# Designing a minibinder for a GCN5-related N-acetyltransferase

The target is a GCN5-related N-acetyltransferase from Gammaproteobacteria.

Target sequence: MIKKQDNQKTQAEVTMKIELRKAIPADSAFLLELRGQTMGPHIAAMGLPTSKEDYLERVNYRFDDAKIIMVDNHPAGLFKTCFLADKNQWFLVQIQVHPDFQNRRIGYTLVNQLLEQAAHDHADVYLTVFKSNPAQHLYLRLGFKQVGETEHEYEMLWTPKSAL

Starting binder sequence: MSRLEEALREFREEYERFMERVRAGEATYADALALFAERQRRLEELAKSGKFSKEEIEEIEEFIYEQMADIMAVLFQQ

Predicted starting complex, target first:
């Protein structure tokens, strides 16, 4: 068994900075390419629309809530969340990581940061996830619970323990 | 070795091979989706086989789903 020292990290963990910046209209080309590289093959396999117009519609959905994931000053993905004040609830809308930056726990790290923020805010976190997406099992491990479903998706909710 | 133990061993070995690819940077989110779809199909076949009790199928399900959560901790997106 190989033991890691507590104060030592892998090269990827030590040299990688994950930062978020607000998306601007100039990012749309990156976001279209990102969607094509990350979700495109899966969307096509499900028989859903794959035109650039369809992708742009999804890129534009809640664009004011979109942030660009930056890794070592390179655009690496999309993180789109919003706070629904009428429900005191965070909504995790989208998270996509460019293939060149996958295998680095970026999505997991950002979701945990959102959960920490929600706990601080005494707020829930809501999301939907395709029933065919194994991410549902990571959400369950993180403490989300299924609270509903549609034909294709589960609705999942995380509630901070201090809200009791 | 029981049928249950053999099934769990097969899923464990498959998981270990997949995670070797993940650690090498050779597996993507798309690969994990394909793995999950195939695992769901195989689970249905095991359930229909008549060779496992309901409790044994549930144990296999939990084993598989924990492995998928481990994989998504690394590769996750939606």
């Amino acid at each position: 068994m190989i033991k890691k020292q507590d104060n030592q990290k892998t090269q990827a963990e030590v040299t990688m900075k994950i930062e978020l910046r607000k998306a601007i209209p100039a990012d749309s080309a990156f976001l279209l390419e990102l969607r094509g590289q990350t979700m495109g093959p899966h969307i096509a396999a499900m028989g859903l629309p794959t035109s650039k117009e369809d992708y742009l519609e999804r890129v534009n959905y809640r664009f004011d809530d979109a942030k660009i994931i930056m890794v070592d000053n390179h655009p690496a993905g999309l993180f789109k969340t919003c706070f629904l004040a009428d429900k005191n609830q965070w909504f995790l809308v989208q998270i996509q990581v460019h293939p060149d930056f996958q295998n680095r726990r970026i999505g997991y790290t950002l979701v945990n940061q959102l959960l920490e923020q929600a706990a601080h805010d005494h707020a829930d976190v809501y999301l939907t996830v395709f029933k065919s997406n194994p991410a549902q099992h990571l959400y369950l491990r993180l403490g989300f619970k299924q609270v509903g479903e549609t034909e294709h998706e589960y609705e999942m909710l995380w509630t901070p323990k201090s809200a009791l | 070795m029981s049928r249950l133990e053999e099934a769990l061993r097969e899923f464990r070995e498959e998981y270990e091979r997949f995670m070797e690819r993940v650690r090498a940077g050779e597996a993507t989110y798309a690969d994990a989706l394909a793995l999950f779809a195939e695992r769901q199909r195989r689970l249905e076949e095991l359930a229909k086989s008549g060779k496992f009790s309901k409790e044994e199928i549930e144990e296999i399900e939990e084993f598989i789903y924990e492995q998928m959560a481990d994989i998504m901790a690394v590769l996750f997106q939606q």

All structures and binding outcomes here are computed predictions, not measurements.

## Round 1

If binder alanine 69 changes to serine and glutamine 77 to arginine, does the design become less sticky? Yes, it is predicted to be far less sticky, so the starting design remains the parent, the best design so far.

In the parent, Ala69 rests against target His137 and Arg141, while Gln77 touches target Thr38 and hydrogen-bonds to Gln102 and the Val97 backbone. The variant cannot be placed reliably. Arginine may be unwelcome near target Arg104 and Arg105, but either change could be responsible.

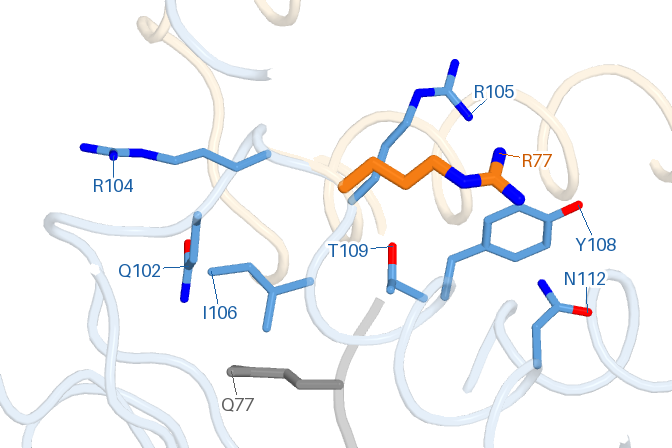
Glutamine 77 to arginine, overlaid on the parent's pose, with the old side chain gray, the new one orange and target residues including Gln102, Arg104 and Arg105 blue. The close-ups each come from a single predicted structure, whose polar contacts are dashed; a bond that most other predictions lack is treated as absent in the text.

## Round 2

Does changing binder valine 74 to glutamine leave binding as it was? No, predicted binding goes down, and the parent stays.

Val74, in helix 3, leans on target Asn103 and shares a backbone hydrogen bond with Arg105. Glutamine swaps those roles, and binder Tyr29 loses its backbone bond to target Gln102. The longer, polar side chain may sit less well against this target loop.

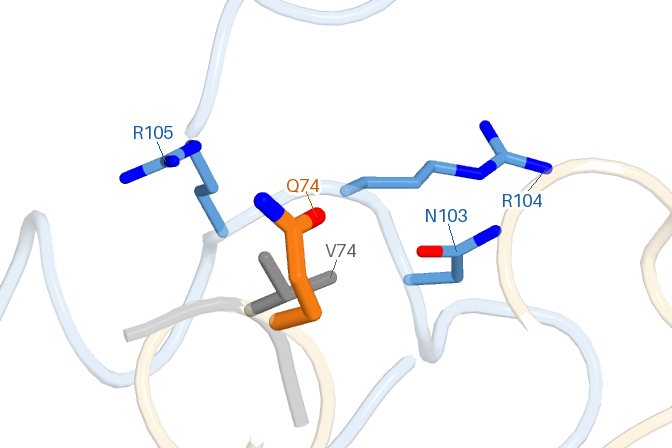
Valine 74 to glutamine, beside target Asn103, Arg104 and Arg105.

## Round 3

Suppose the parent's phenylalanine 36 changes to methionine and tyrosine 65 to arginine: which way does binding move? Far downward, by prediction, and both changes are dropped.

Phe36, in helix 2, covers target Ser132, Asn133, Pro134 and His137, and binder Tyr65 meets the same histidine from helix 3. No dependable bound arrangement emerges for the variant. Losing both rings while adding positive charge near target Arg141 may be too much, though the effects cannot be separated.

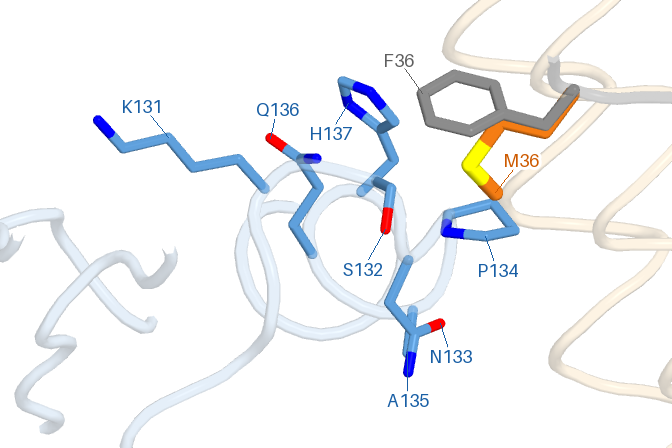
Phenylalanine 36 to methionine, overlaid on the parent's pose, with target Lys131 through His137.

## Round 4

True or false: with phenylalanine 76 changed to valine, the binder holds the target about as well as the parent does? False; modelled binding is far worse, and the parent is kept.

Phe76, in the binder's tail, fills a largely hydrophobic pocket formed by target Ile95, Gly107, Val111, Ala135, Leu138 and Tyr139. With the smaller valine, the binder's position becomes uncertain, suggesting that this parent relies on the ring as an anchor.

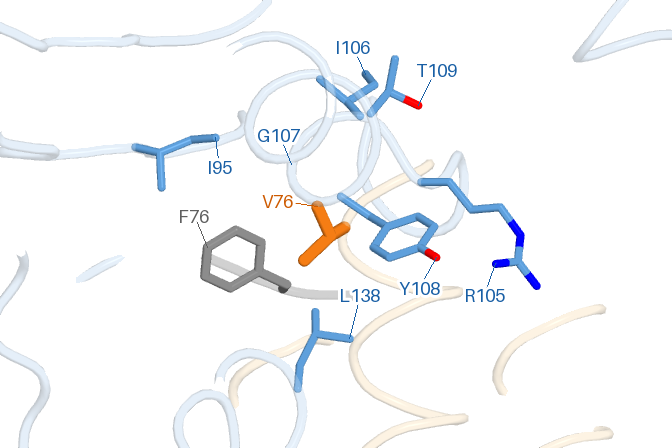
Phenylalanine 76 to valine, overlaid on the parent's pose, near target Ile95, Gly107, Tyr108 and Leu138.

## Round 5

Is the binder less sticky after changing methionine 72 to leucine and valine 74 to serine? Yes, far less in the prediction, so neither change is kept.

Met72 lies across target Pro134, Ala135 and Leu138, while binder Val74 holds the target loop at Asn103 and Arg105. The variant finds no convincing fit. Branched leucine may lack methionine's reach, and serine offers less nonpolar surface than valine; either could matter.

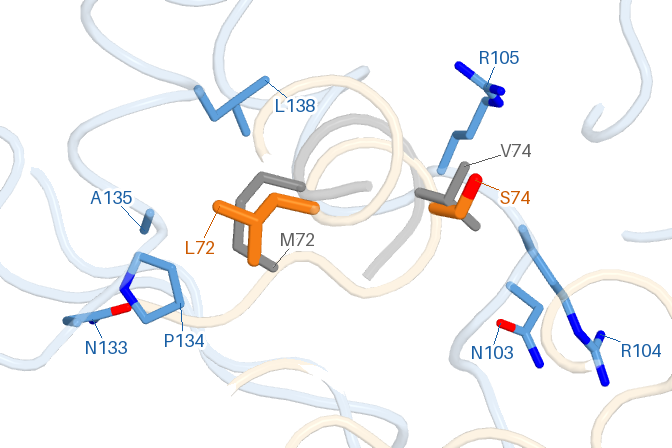
Methionine 72 to leucine and valine 74 to serine, with target Asn103, Arg105, Pro134, Ala135 and Leu138.

## Round 6

Is binding unaffected by changing binder tyrosine 65 to serine? No, predicted binding goes up, and this variant becomes the parent.

Tyrosine simply rests against target His137, whereas serine keeps that contact and adds a hydrogen bond. Binder Met68 now also reaches His137, and binder Gln77 meets target Gln96. The small hydroxyl side chain may let helix 3 settle more closely. That apparently outweighs what binder Tyr29, Val74 and Leu75 give up along the target loop from Gln102 to Arg105.

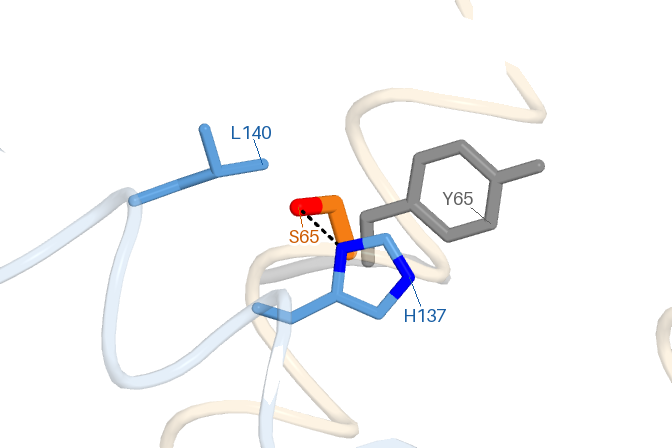
Tyrosine 65 to serine, beside target His137 and Leu140.

## Round 7

If the new parent changes alanine 73 to glutamate and phenylalanine 76 to valine, where does binding go? Upward, the prediction says, and both changes join Ser65 in the parent.

Ala73, in helix 3, only grazes the target. Glutamate forms salt bridges with target Arg105 and Arg141 and lies against Tyr108, a natural match for this positive patch. Binder Val76 touches target Gly107, Tyr108 and Leu138, leaving the deeper pocket. Binder Tyr29 and Leu75 regain their contacts with target Gln102 and Asn103.

The same valine fares badly in round 4. Glu73 may compensate here, but Ser65 is also present now, so no single change earns the credit.

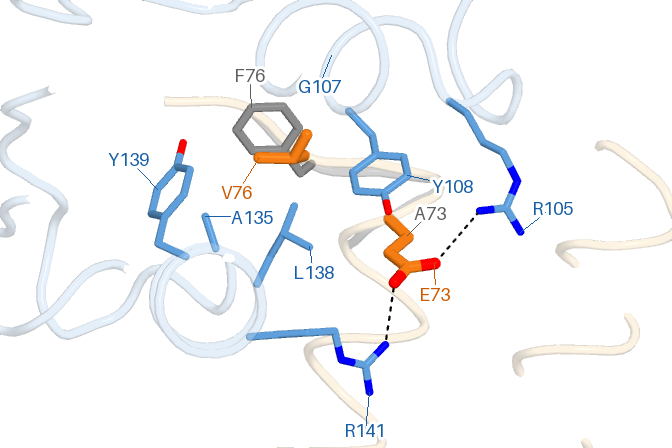
Phenylalanine 76 to valine and alanine 73 to glutamate, with target Arg105, Gly107, Tyr108, Leu138 and Arg141.

## Round 8

Is it true that changing binder leucine 33 to phenylalanine gives about equal binding? True, the predictions are about level, and the parent keeps leucine.

Leu33, in helix 2, touches target His42. The ring extends to target Pro41 as well, and binder Tyr29 gains contact with His42. Extra nonpolar surface here seems to add little.

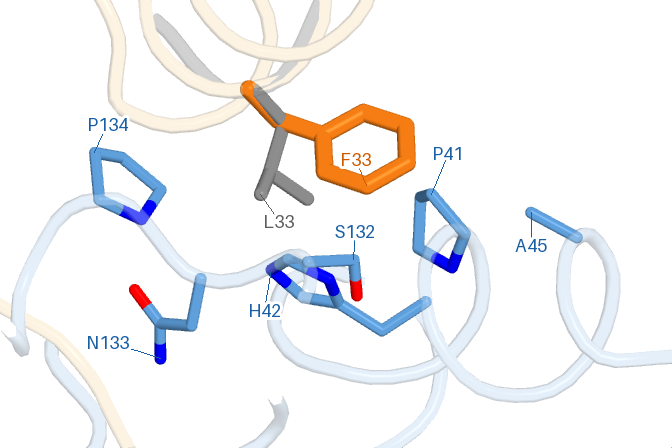
Leucine 33 to phenylalanine, near target Pro41, His42 and Pro134.

## Round 9

Does changing aspartate 70 to glutamate make the binder less sticky? No, it is predicted to be about equally sticky, and Asp70 stays.

Both acids form a salt bridge from helix 3 to target Arg141. The flexible arginine can probably accommodate either length of side chain.

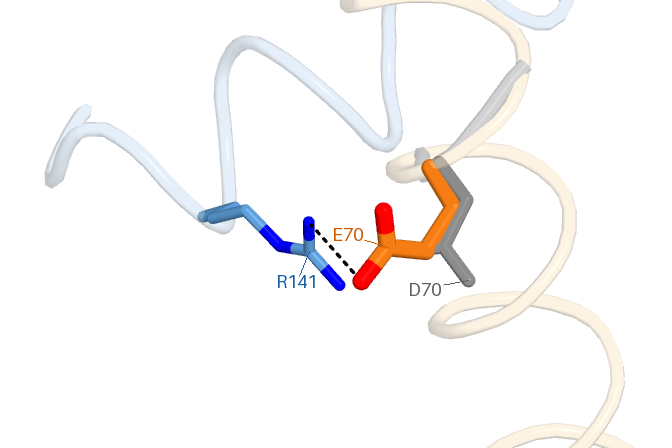
Aspartate 70 to glutamate, beside target Arg141.

## Round 10

Does binding hold steady when binder serine 65 changes to leucine and glutamine 78 to isoleucine? No, computed binding falls sharply, and the parent stands.

Ser65 hydrogen-bonds to target His137. Gln78, the binder's last residue, bonds to target Tyr139 and the backbones of Leu92 and Ile95. The variant has no trustworthy placement. Neither new side chain can hydrogen-bond, a plausible cause, although the blame cannot be divided between them.

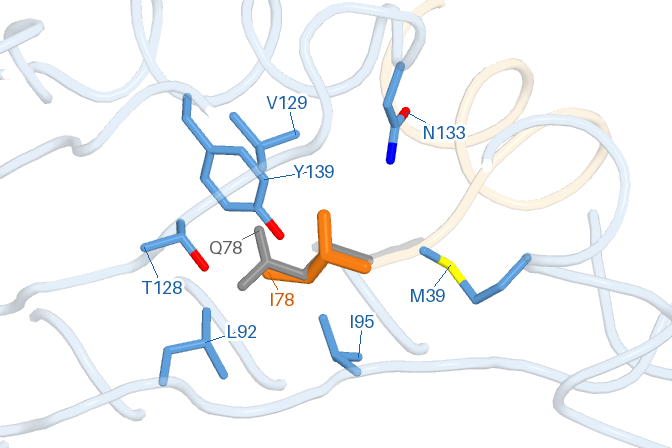
Glutamine 78 to isoleucine, among target Leu92, Ile95, Val129 and Tyr139.

## Round 11

Imagine changing the parent's valine 74 to threonine and valine 76 to phenylalanine: which direction does binding take? Downward, according to the prediction, so both valines remain.

Thr74 keeps the contact with target Asn103 and the backbone bond to Arg105, but no longer nestles against that arginine. Binder Phe76 again reaches target Ile95, Val111 and Tyr139. Refilling the pocket therefore does not guarantee a gain. The more polar threonine may be costly, or the ring may suit this parent less.

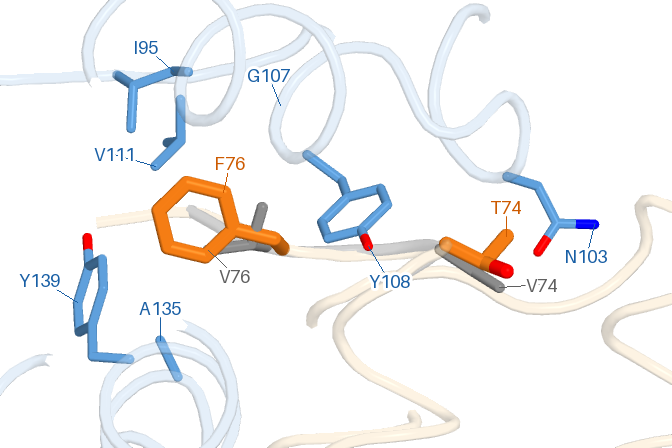
Valine 76 to phenylalanine and valine 74 to threonine, with target Ile95, Asn103, Val111 and Tyr139.

## Round 12

True or false: changing binder valine 22 to isoleucine and glutamate 26 to aspartate leaves binding about equal? True, as modelled, and the parent is retained.

Position 22, in helix 1, bonds to target Asn103 through its backbone with either side chain. Binder position 26, in the following loop, only brushes Asn103 with either acid. These conservative swaps appear to alter little that the target encounters.

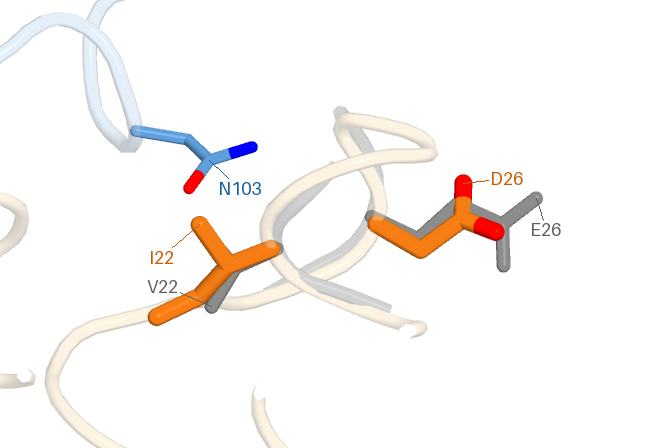
Valine 22 to isoleucine and glutamate 26 to aspartate, near target Asn103.

## Round 13

With glutamine 78 changed to histidine, does the binder lose stickiness? No, its predicted stickiness is about the same, and Gln78 stays.

Histidine preserves the hydrogen bonds to target Tyr139 and the Ile95 backbone. It trades the bond to the target's Leu92 backbone for one to Thr128, and also touches Gln94, Leu127 and Val129. The preserved bonds may matter more than the added surface.

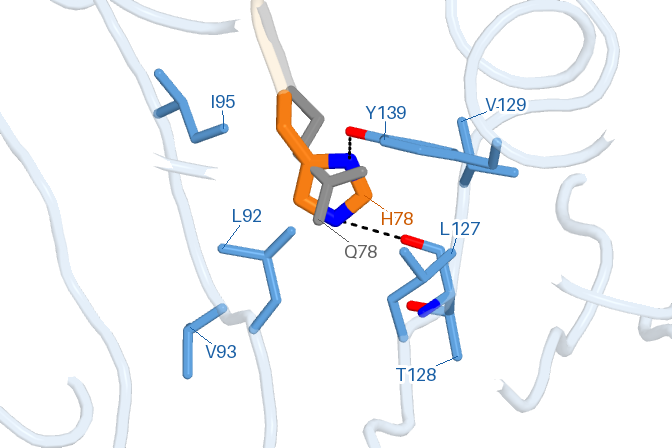
Glutamine 78 to histidine, among target Leu92, Ile95, Thr128 and Tyr139.

## Round 14

Does changing binder tyrosine 29 to histidine and phenylalanine 36 to leucine leave binding unchanged? No, predicted binding drops steeply, and the pair is discarded.

Tyr29, in helix 2, touches target Met39 and hydrogen-bonds to Gln102 and Asn133; histidine instead meets target Pro134. Binder Leu36 makes no lasting contact. The binder shifts, pulling its Ser65 from target His137 and its Leu33 from target His42. Together, the original rings probably help keep helix 2 seated.

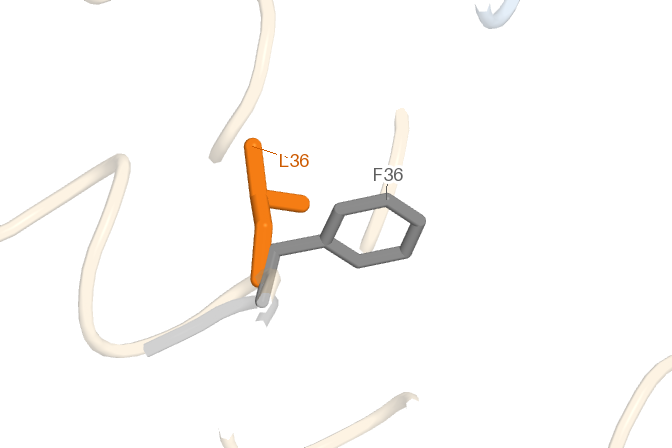
Phenylalanine 36 to leucine, with the parent overlaid on the variant's pose and no target residue near enough to draw.

## Round 15

If the parent's only change is phenylalanine 36 to glutamine, which way does binding move? Probably nowhere; the prediction stays about flat, and Phe36 is kept.

Glutamine gives up target Ser132 and Asn133 but still touches Pro134 and adds a hydrogen bond to His137, which may offset the lost surface. A ring is thus not essential here, so its removal alone is a doubtful explanation for rounds 3 and 14.

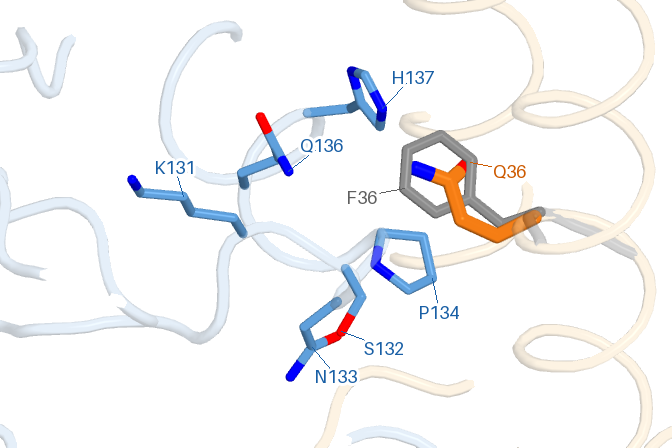
Phenylalanine 36 to glutamine, near target Ser132, Asn133, Pro134 and His137.

## Round 16

Changing binder alanine 69 to methionine gives about the same binding: true or false? False; the variant is predicted to bind worse, so alanine stays.

Both residues lie against target His137 and Arg141, but with methionine, binder Glu66 loses its backbone hydrogen bond to Arg141. The extra bulk may prop helix 3 away from the target helix.

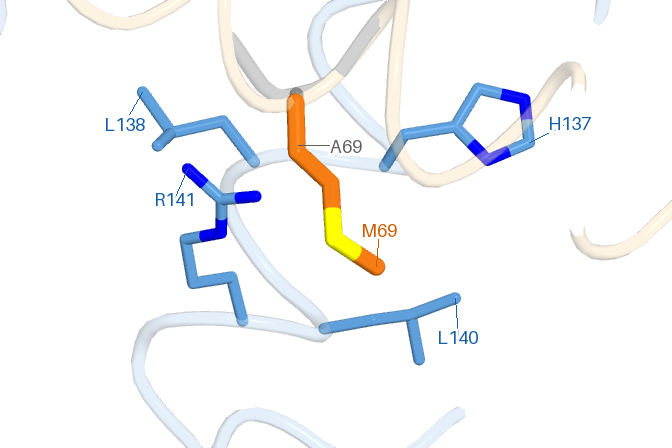
Alanine 69 to methionine, beside target His137, Leu138, Leu140 and Arg141.

## Round 17

Does the binder become less sticky on changing tyrosine 29 to threonine? Yes, it is modelled as less sticky, and the parent keeps tyrosine.

Threonine retains the backbone bond to target Gln102 but loses the contact with Met39 and the hydrogen bond to Asn133. Binder Gln78 also sits less snugly against target Ile95. Threonine has a hydroxyl too, but seems too short to span this gap.

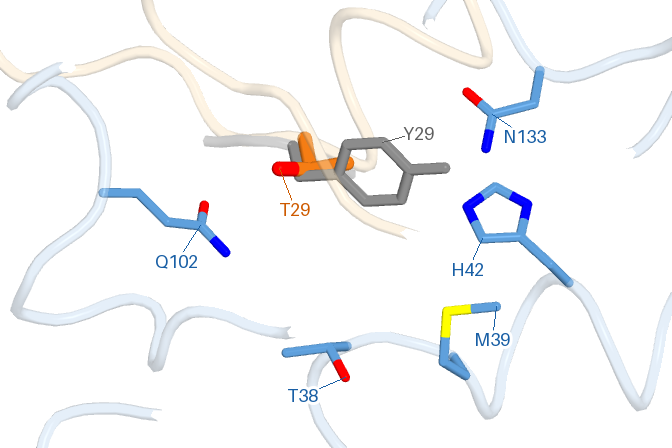
Tyrosine 29 to threonine, near target Met39, His42, Gln102 and Asn133.

## What this target wants from a binder

The best design comes from round 7 and carries tyrosine 65 to serine, alanine 73 to glutamate and phenylalanine 76 to valine. It is predicted to bind far better than the start, with a confidently modelled interface.

Final binder sequence: MSRLEEALREFREEYERFMERVRAGEATYADALALFAERQRRLEELAKSGKFSKEEIEEIEEFISEQMADIMEVLVQQ

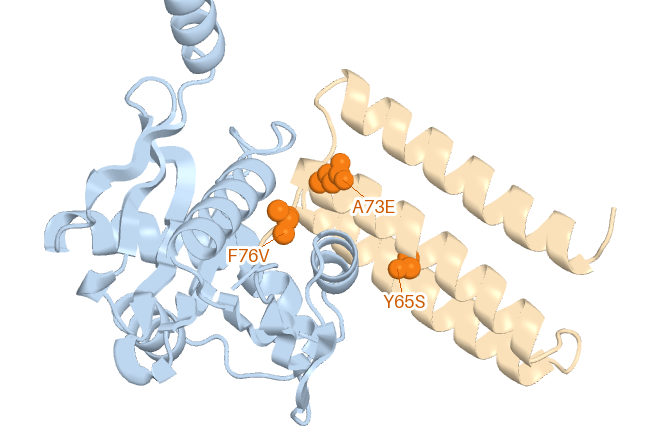
The final complex, with the target pale blue, the binder pale orange and side chains that differ from the start as orange spheres.

Along binder helix 3, the predictions favor acids at 66, 70 and 73 facing target Arg141, with Glu73 also reaching target Arg105. They favor small binder residues beside target His137: a hydrogen-bonding serine at 65 and alanine at 69. Nonpolar Met72 and Val74 complete this face of the binder, and every variant with a polar residue at 74 fares worse.

In the binder's tail, the predictions favor a hydrophobic residue at 76, whose suitable size depends on the surrounding sequence, followed by hydrogen-bonding Gln77 and glutamine or histidine at 78. On helix 2, they favor tyrosine's reach at 29, and accept leucine or phenylalanine at 33 and phenylalanine or glutamine at 36.

They argue against bulk at 69, a short side chain at 29, and shrinking 76 alone in the starting design. Arginine at 65 or 77 and aliphatic residues at 65 or 78 also look risky, though each is tried only alongside another change.